# Changing a nanobody against an anti-sigma factor antagonist

The target is an anti-sigma factor antagonist from Chloroflexota.

Target sequence: MAAANIVVNVRQISTKVGIIDIQGEVSASAEKALMDAYAQIGIASTRVIILNFTQMGYMNSSGIGLLVTLLIRVNRQKQHLQAYGLSEHYQQIFKLTRLSDVIHLYATEQDALQVAHTL

Starting nanobody, numbered sequentially: EVQLVESGGGTVQPGGSLRLSCEVSGTNFDDDINGWDRQAPGKQRELVATIIRGDLTFYADSVKGRFAISRDKDKNTVYLEMNNLKPEDTAVYYCDVLDVGTSGPGGRYSWGQGTQVTVSS

Predicted complex (target, then binder):
Amino acid sequence: MAAANIVVNVRQISTKVGIIDIQGEVSASAEKALMDAYAQIGIASTRVIILNFTQMGYMNSSGIGLLVTLLIRVNRQKQHLQAYGLSEHYQQIFKLTRLSDVIHLYATEQDALQVAHTL
Amino acid sequence: EVQLVESGGGTVQPGGSLRLSCEVSGTNFDDDINGWDRQAPGKQRELVATIIRGDLTFYADSVKGRFAISRDKDKNTVYLEMNNLKPEDTAVYYCDVLDVGTSGPGGRYSWGQGTQVTVSS
């Protein structure tokens, strides 16, 4: 049984805003860690989930599919998904797939939080 | 107004095949994120397949290799080809869409009324 090469940390910023810190690899093996983190944050009061990719080393096509799964769950709960810390390479992938239109990308945690407070 | 109309459900024997169809209107179809969910009695709703711009596809492990999602831009229709069906695939299947062309944050999520798939021995 292969261990996932991901470390995930949950930070509840307020009753409405939470951050998931992602370190390592986002691939199919990351599913449990990410969905468990969402379950910690995704309680009825949370409206904005922010993905922190600053320490993500790698994401493959299965990892993108995992993020799409998370996005659909977030939208079903009428929540918003934001992200920051993606390299230019992954920002371009998000743009080409139109994921950046529905997972809004910010330069910094402060920028993401500033918008999150308006939602 | 976004509308989704599913069809193609039914009852099949284990090992059988079905093709679900979902006609989507009220969106800019090529830019949509489309998917199929299912919900079996007593279970939580599960996303089983998605297709995004560029016709990139993603599948749940439970259906990988057996199900194929596709779409036809000329007909504004999303398909789910289901092969080698098993009793555990019995569920109501919902077509969904995340319409990314809206001016609102996060897009506009909609789903249909569902179509029943029953796999019985």

All structures and binding effects here come from computation, not measurement.

## Glutamate in place of Asp96, glutamine in place of Asp99

In the nanobody's CDR3 loop, Asp96 forms a salt bridge with the target's Arg76, while Asp99 has no steady contact. What does changing both do?

Result: The mutant ranks higher and becomes the baseline. Glu96 keeps the bridge, and Gln99 grazes the target's Val102. Either longer reach or one less negative charge could help.

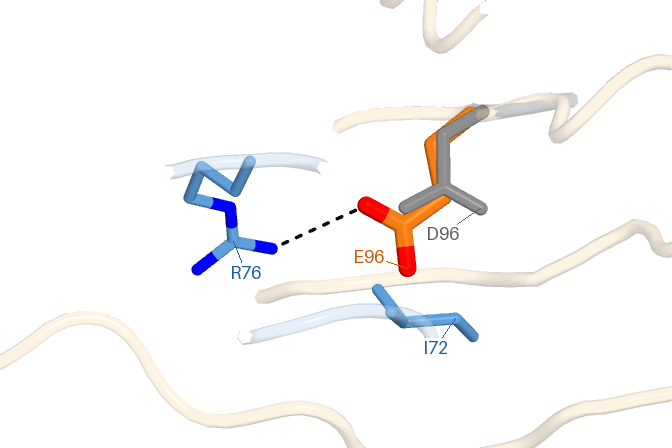
Glutamate in place of Asp96 near the target's Ile72 and Arg76, with the old side chain gray, the new orange and target residues blue. In every panel, a dashed line is a polar contact in that particular model; the description keeps to bonds found in a majority of the models.

## Phenylalanine in place of Tyr109

Tyr109 in CDR3 packs against the target's Ile72, Asn75 and Arg76, hydrogen-bonding to the last. Does its hydroxyl matter?

Result: The modelled interaction gets weaker. The packing survives, so the lost hydrogen bond is a likely cause. Tyrosine stays.

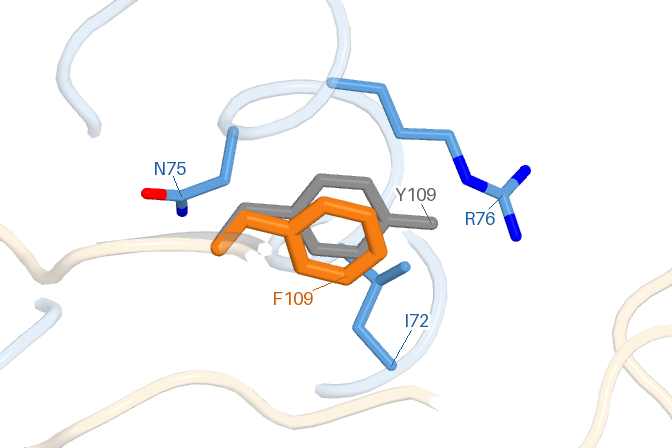
Phenylalanine in place of Tyr109, with target Ile72, Asn75 and Arg76.

## Tyrosine in place of Phe58

Phe58 in CDR2 rests on the target's helical Ile64 and Gly65. What happens when it gains a hydroxyl?

Result: This is predicted to be very damaging. Tyr58 touches target Gly65 and Thr69 but leaves Ile64, suggesting that the hydroxyl displaces the ring.

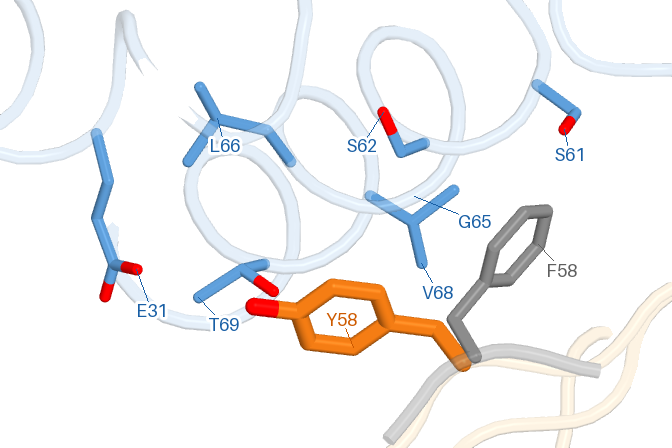
Tyrosine in place of Phe58, with target residues including Gly65 and Thr69.

## Isoleucine in place of Leu56

Leu56 in CDR2 only brushes the target's Thr97. How does its isomer fare?

Result: It ranks lower. Contact remains marginal and does not explain the drop.

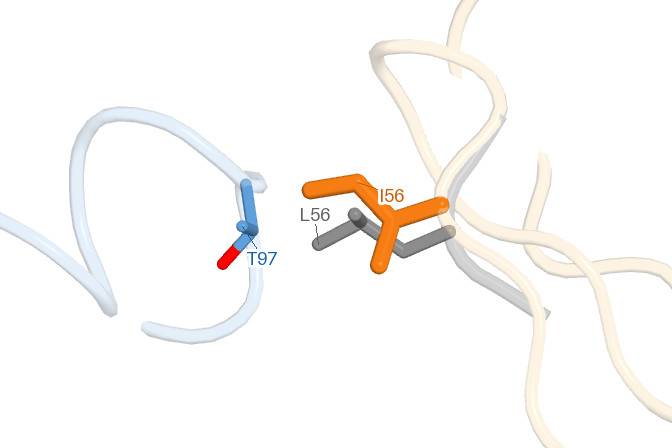
Isoleucine in place of Leu56, with target Thr97.

## Phenylalanine in place of Leu56

What about an aromatic ring at that same light contact?

Result: The modelled interaction weakens, although Phe56 now packs against target Thr97. Leucine stays, perhaps because its shape suits the loop better than either substitute.

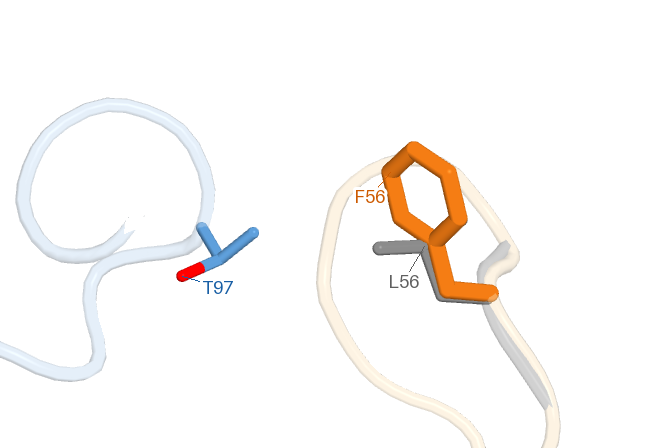
Phenylalanine in place of Leu56, with target Thr97.

## Glutamate in place of Asp31, arginine in place of Leu98

Asp31 in CDR1 forms a salt bridge with the target's Arg98. The nanobody's Leu98, in CDR3, lies against target Leu71 and Asn75. What follows from changing both?

Result: The mutant ranks far lower and cannot be placed reliably on the target. A charge on a largely hydrophobic patch is a plausible cause, though Glu31 may contribute.

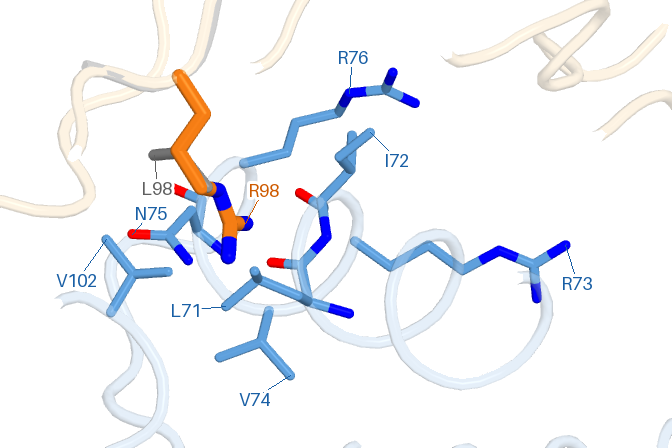
Arginine in place of Leu98, overlaid on the earlier pose, with target residues including Leu71 and Asn75.

## Lysine in place of Val100, arginine in place of Ser103, serine in place of Gly107

Within CDR3, Val100 touches the target's Arg98, Asp101 and Val102, Ser103 has no steady partner, and Gly107 skims target Asn75 and Val102. How does this trio fare?

Result: The changes are predicted to be advantageous, and all enter the baseline. Lys100 lies against target Asp101, Ser107 hydrogen-bonds to Asn75 and packs on Val102, and Arg103 stays free. The nanobody's Pro105 also gains target His104 and Val115. The loop may sit better, but no single change can be credited.

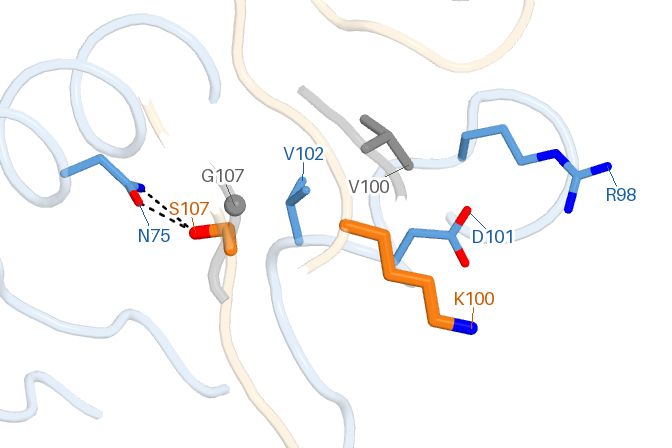
Lysine in place of Val100 and serine in place of Gly107, with target Asn75, Arg98, Asp101 and Val102.

## Serine in place of Phe58, valine in place of Glu96, glutamine in place of Gly106

Phe58 covers target Ile64 and Gly65. In this baseline, Glu96 only grazes target Ile72, and Gly106 skims His80, Asp101 and His104. What does replacing them do?

Result: The modelled interaction gets much weaker. Ser58 keeps only Gly65, Val96 has no steady contact, and Gln106 meets His80. New contacts from the nanobody's Ile52 and Leu56 do not compensate. Losing the ring may be part of the cost.

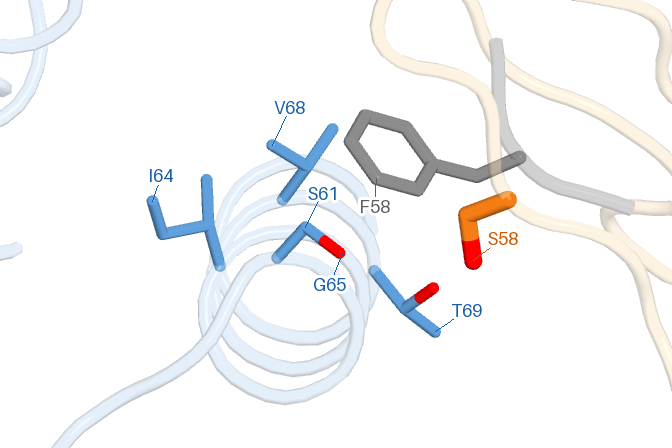
Serine in place of Phe58, with target residues including Ile64 and Gly65.

## Phenylalanine in place of Lys100

Lys100 sits against the target's Asp101. How does a ring do there?

Result: It ranks far lower, with no dependable binding pose predicted. A rigid, bulky ring may not fit where flexible lysine and small valine do.

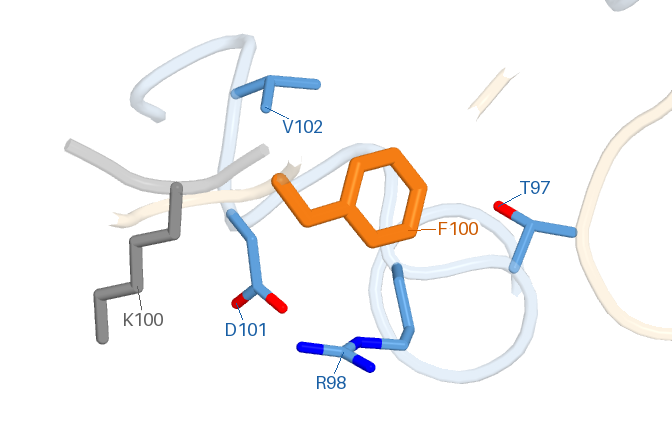
Phenylalanine in place of Lys100, with target Thr97, Arg98, Asp101 and Val102.

## Threonine in place of Tyr109

Tyr109 spans target Ile72, Asn75 and Arg76. Can a smaller hydroxyl-bearing residue stand in?

Result: The change is predicted to be severely damaging. Thr109 merely brushes Asn75, apparently too short to cover this stretch of helix.

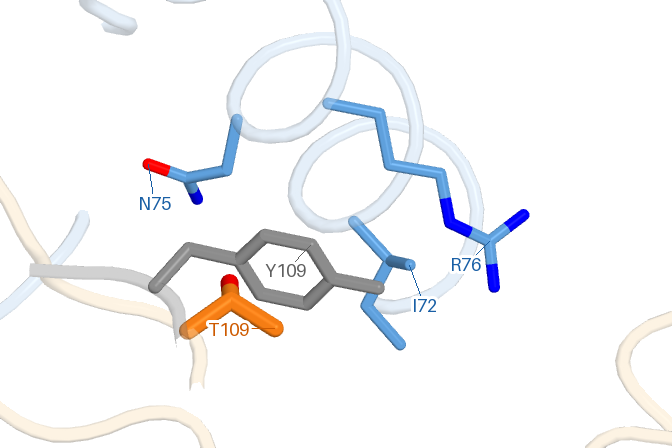
Threonine in place of Tyr109, with target Ile72, Asn75 and Arg76.

## Serine in place of Pro105, phenylalanine in place of Tyr109

Pro105 rests on target His104 and Val115, and Tyr109 on Ile72, Asn75 and Arg76. What happens when both change?

Result: The mutant ranks much lower. Phe109 retains the packing, while Ser105 only skims target His104 and Leu119. Reduced contact at 105 may add to the cost already seen for Phe109.

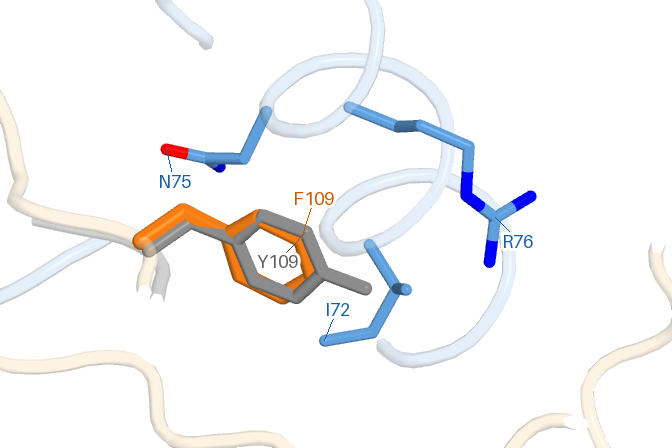
Phenylalanine in place of Tyr109, with target Ile72, Asn75 and Arg76.

## Lysine in place of Arg53, serine in place of Phe58, isoleucine in place of Pro105

Arg53 in CDR2 touches target Thr97 and the like-charged Arg98. Phe58 covers target Ile64 and Gly65, and Pro105 meets His104 and Val115. How does this combination compare?

Result: The modelled interaction gets weaker. Lys53 keeps both partners, but Ser58 loses Ile64 and Ile105 only grazes His104 and Leu119. Those losses probably outweigh fresh contacts from the nanobody's Ile52 and Leu56.

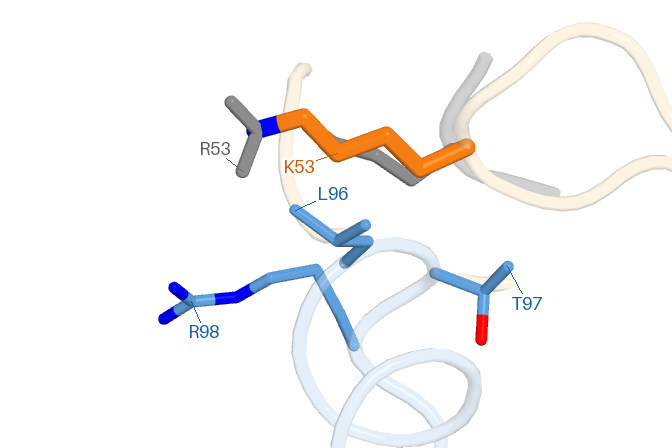
Lysine in place of Arg53, with target Leu96, Thr97 and Arg98.

## Isoleucine in place of Leu56, arginine in place of Tyr109

Leu56 brushes target Thr97, and Tyr109 lies along Ile72, Asn75 and Arg76. What does this pairing do?

Result: It ranks far lower, and its pose is uncertain. Ile56 was already unfavorable alone, and Arg109 would bring positive charge beside the target's Arg76.

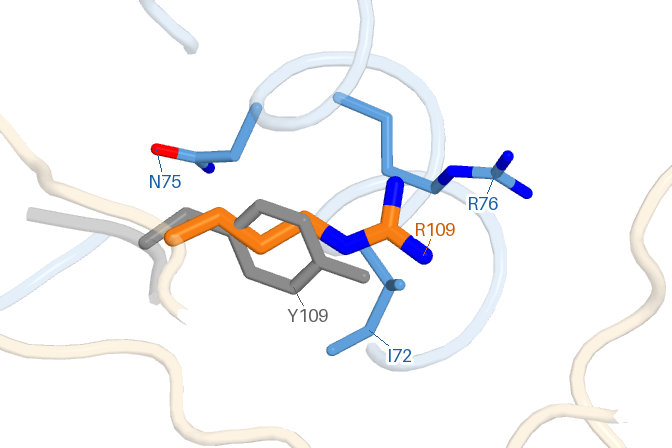
Arginine in place of Tyr109, overlaid on the earlier pose, with target Ile72, Asn75 and Arg76.

## Aspartate in place of Asn28, glutamate in place of Gln99, valine in place of Lys100

Asn28 in CDR1 has no steady contact, Gln99 grazes target Val102, and Lys100 meets Asp101. What does a more negative nanobody do?

Result: The changes are predicted to be tolerated, and the baseline stays. Asp28 and Glu99 engage no more than their predecessors. Val100 regains target Arg98 and Val102, and Arg53 hydrogen-bonds to target Leu96's backbone. This may offset Ser107 losing its hydrogen bond and Pro105 losing His104 and Val115.

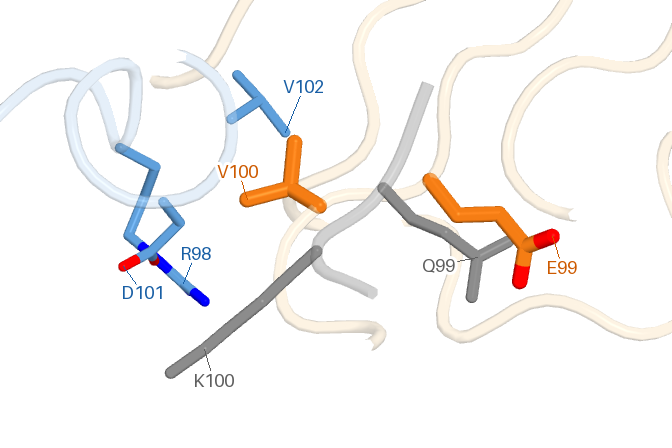
Valine in place of Lys100 and glutamate in place of Gln99, with target Arg98, Asp101 and Val102.

## Phenylalanine in place of Asn34

Asn34 in CDR1 makes no steady target contact. Does a ring here make a difference?

Result: The mutant ranks higher and becomes the baseline. Phe34 has no steady contact either, so the interface offers no explanation. It might support the nanobody's own loops.

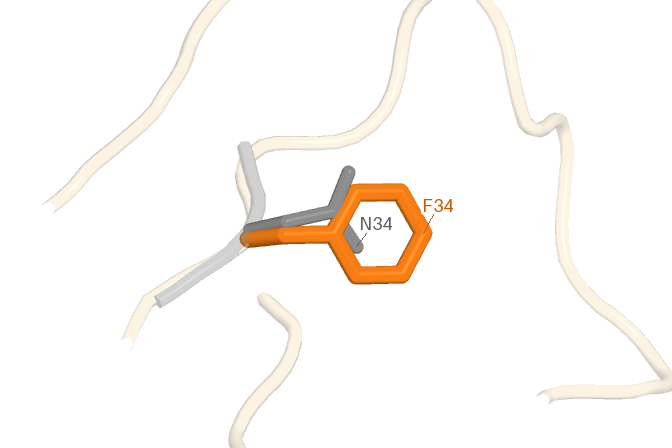
Phenylalanine in place of Asn34, with no target residue close enough to draw.

## Valine in place of Leu98, alanine in place of Ser107

Leu98 packs against target Leu71, Asn75 and Val102, while Ser107 touches Val102 and hydrogen-bonds to Asn75. What does trimming both do?

Result: The modelled interaction is about unchanged, and neither change is kept. Both lose Asn75, and Tyr109 loses target Ile72. The retained Leu71 and Val102 contacts may be what matters most here.

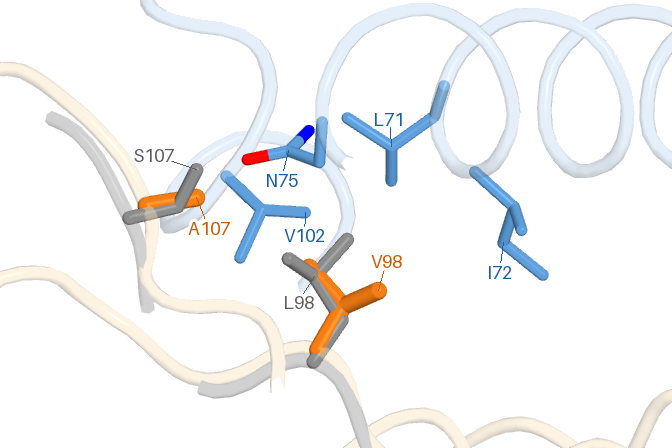
Valine in place of Leu98 and alanine in place of Ser107, with target Leu71, Ile72, Asn75 and Val102.

## Tyrosine in place of Pro105

Pro105 now rests on target Val115 and Leu119. How does a larger ring fare?

Result: It ranks about the same, so proline stays. Tyr105 packs against target His104 and Leu119, apparently an even trade.

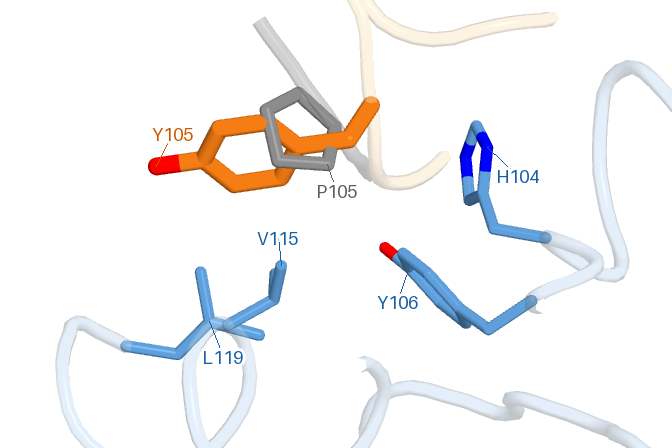
Tyrosine in place of Pro105, with target His104, Tyr106, Val115 and Leu119.

## What this target wants

The best design carries Phe34, Glu96, Gln99, Lys100, Arg103 and Ser107. It ranks far above the start, with a confidently predicted interface.

Final sequence: EVQLVESGGGTVQPGGSLRLSCEVSGTNFDDDIFGWDRQAPGKQRELVATIIRGDLTFYADSVKGRFAISRDKDKNTVYLEMNNLKPEDTAVYYCEVLQKGTRGPGSRYSWGQGTQVTVSS

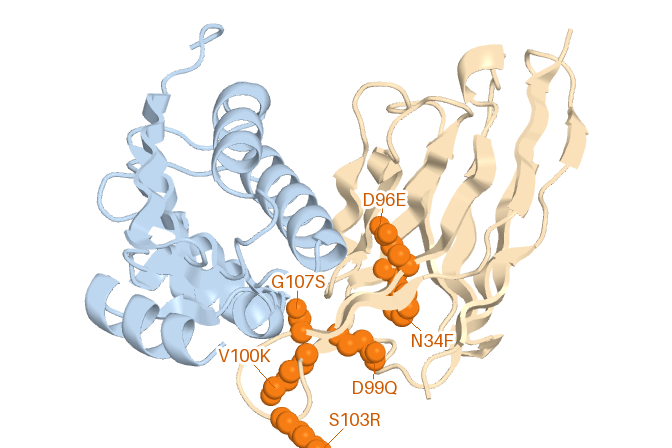
The final complex, with the target pale blue, the nanobody pale orange and changed side chains as orange spheres.

The predictions favor hydrophobic cover for the target's helices: phenylalanine at nanobody position 58 over Ile64 and Gly65, an aliphatic residue at 98 against Leu71 and Val102, and tyrosine at 109 along Ile72, Asn75 and Arg76. The nanobody's Leu47, Thr50 and Ile52 extend this cover, and its Asp31 and Asp37 form salt bridges with target Arg98 and Arg76, though none was tested alone.

Away from that core, they favor leucine at 56 and phenylalanine at 34, and accept lysine or valine at 100 and proline or tyrosine at 105. Ser107's hydrogen bond appears dispensable.

They argue against replacing Phe58 or Tyr109 even with close relatives, against phenylalanine at 100 and, on evidence from combined changes only, against arginine at 98 or 109.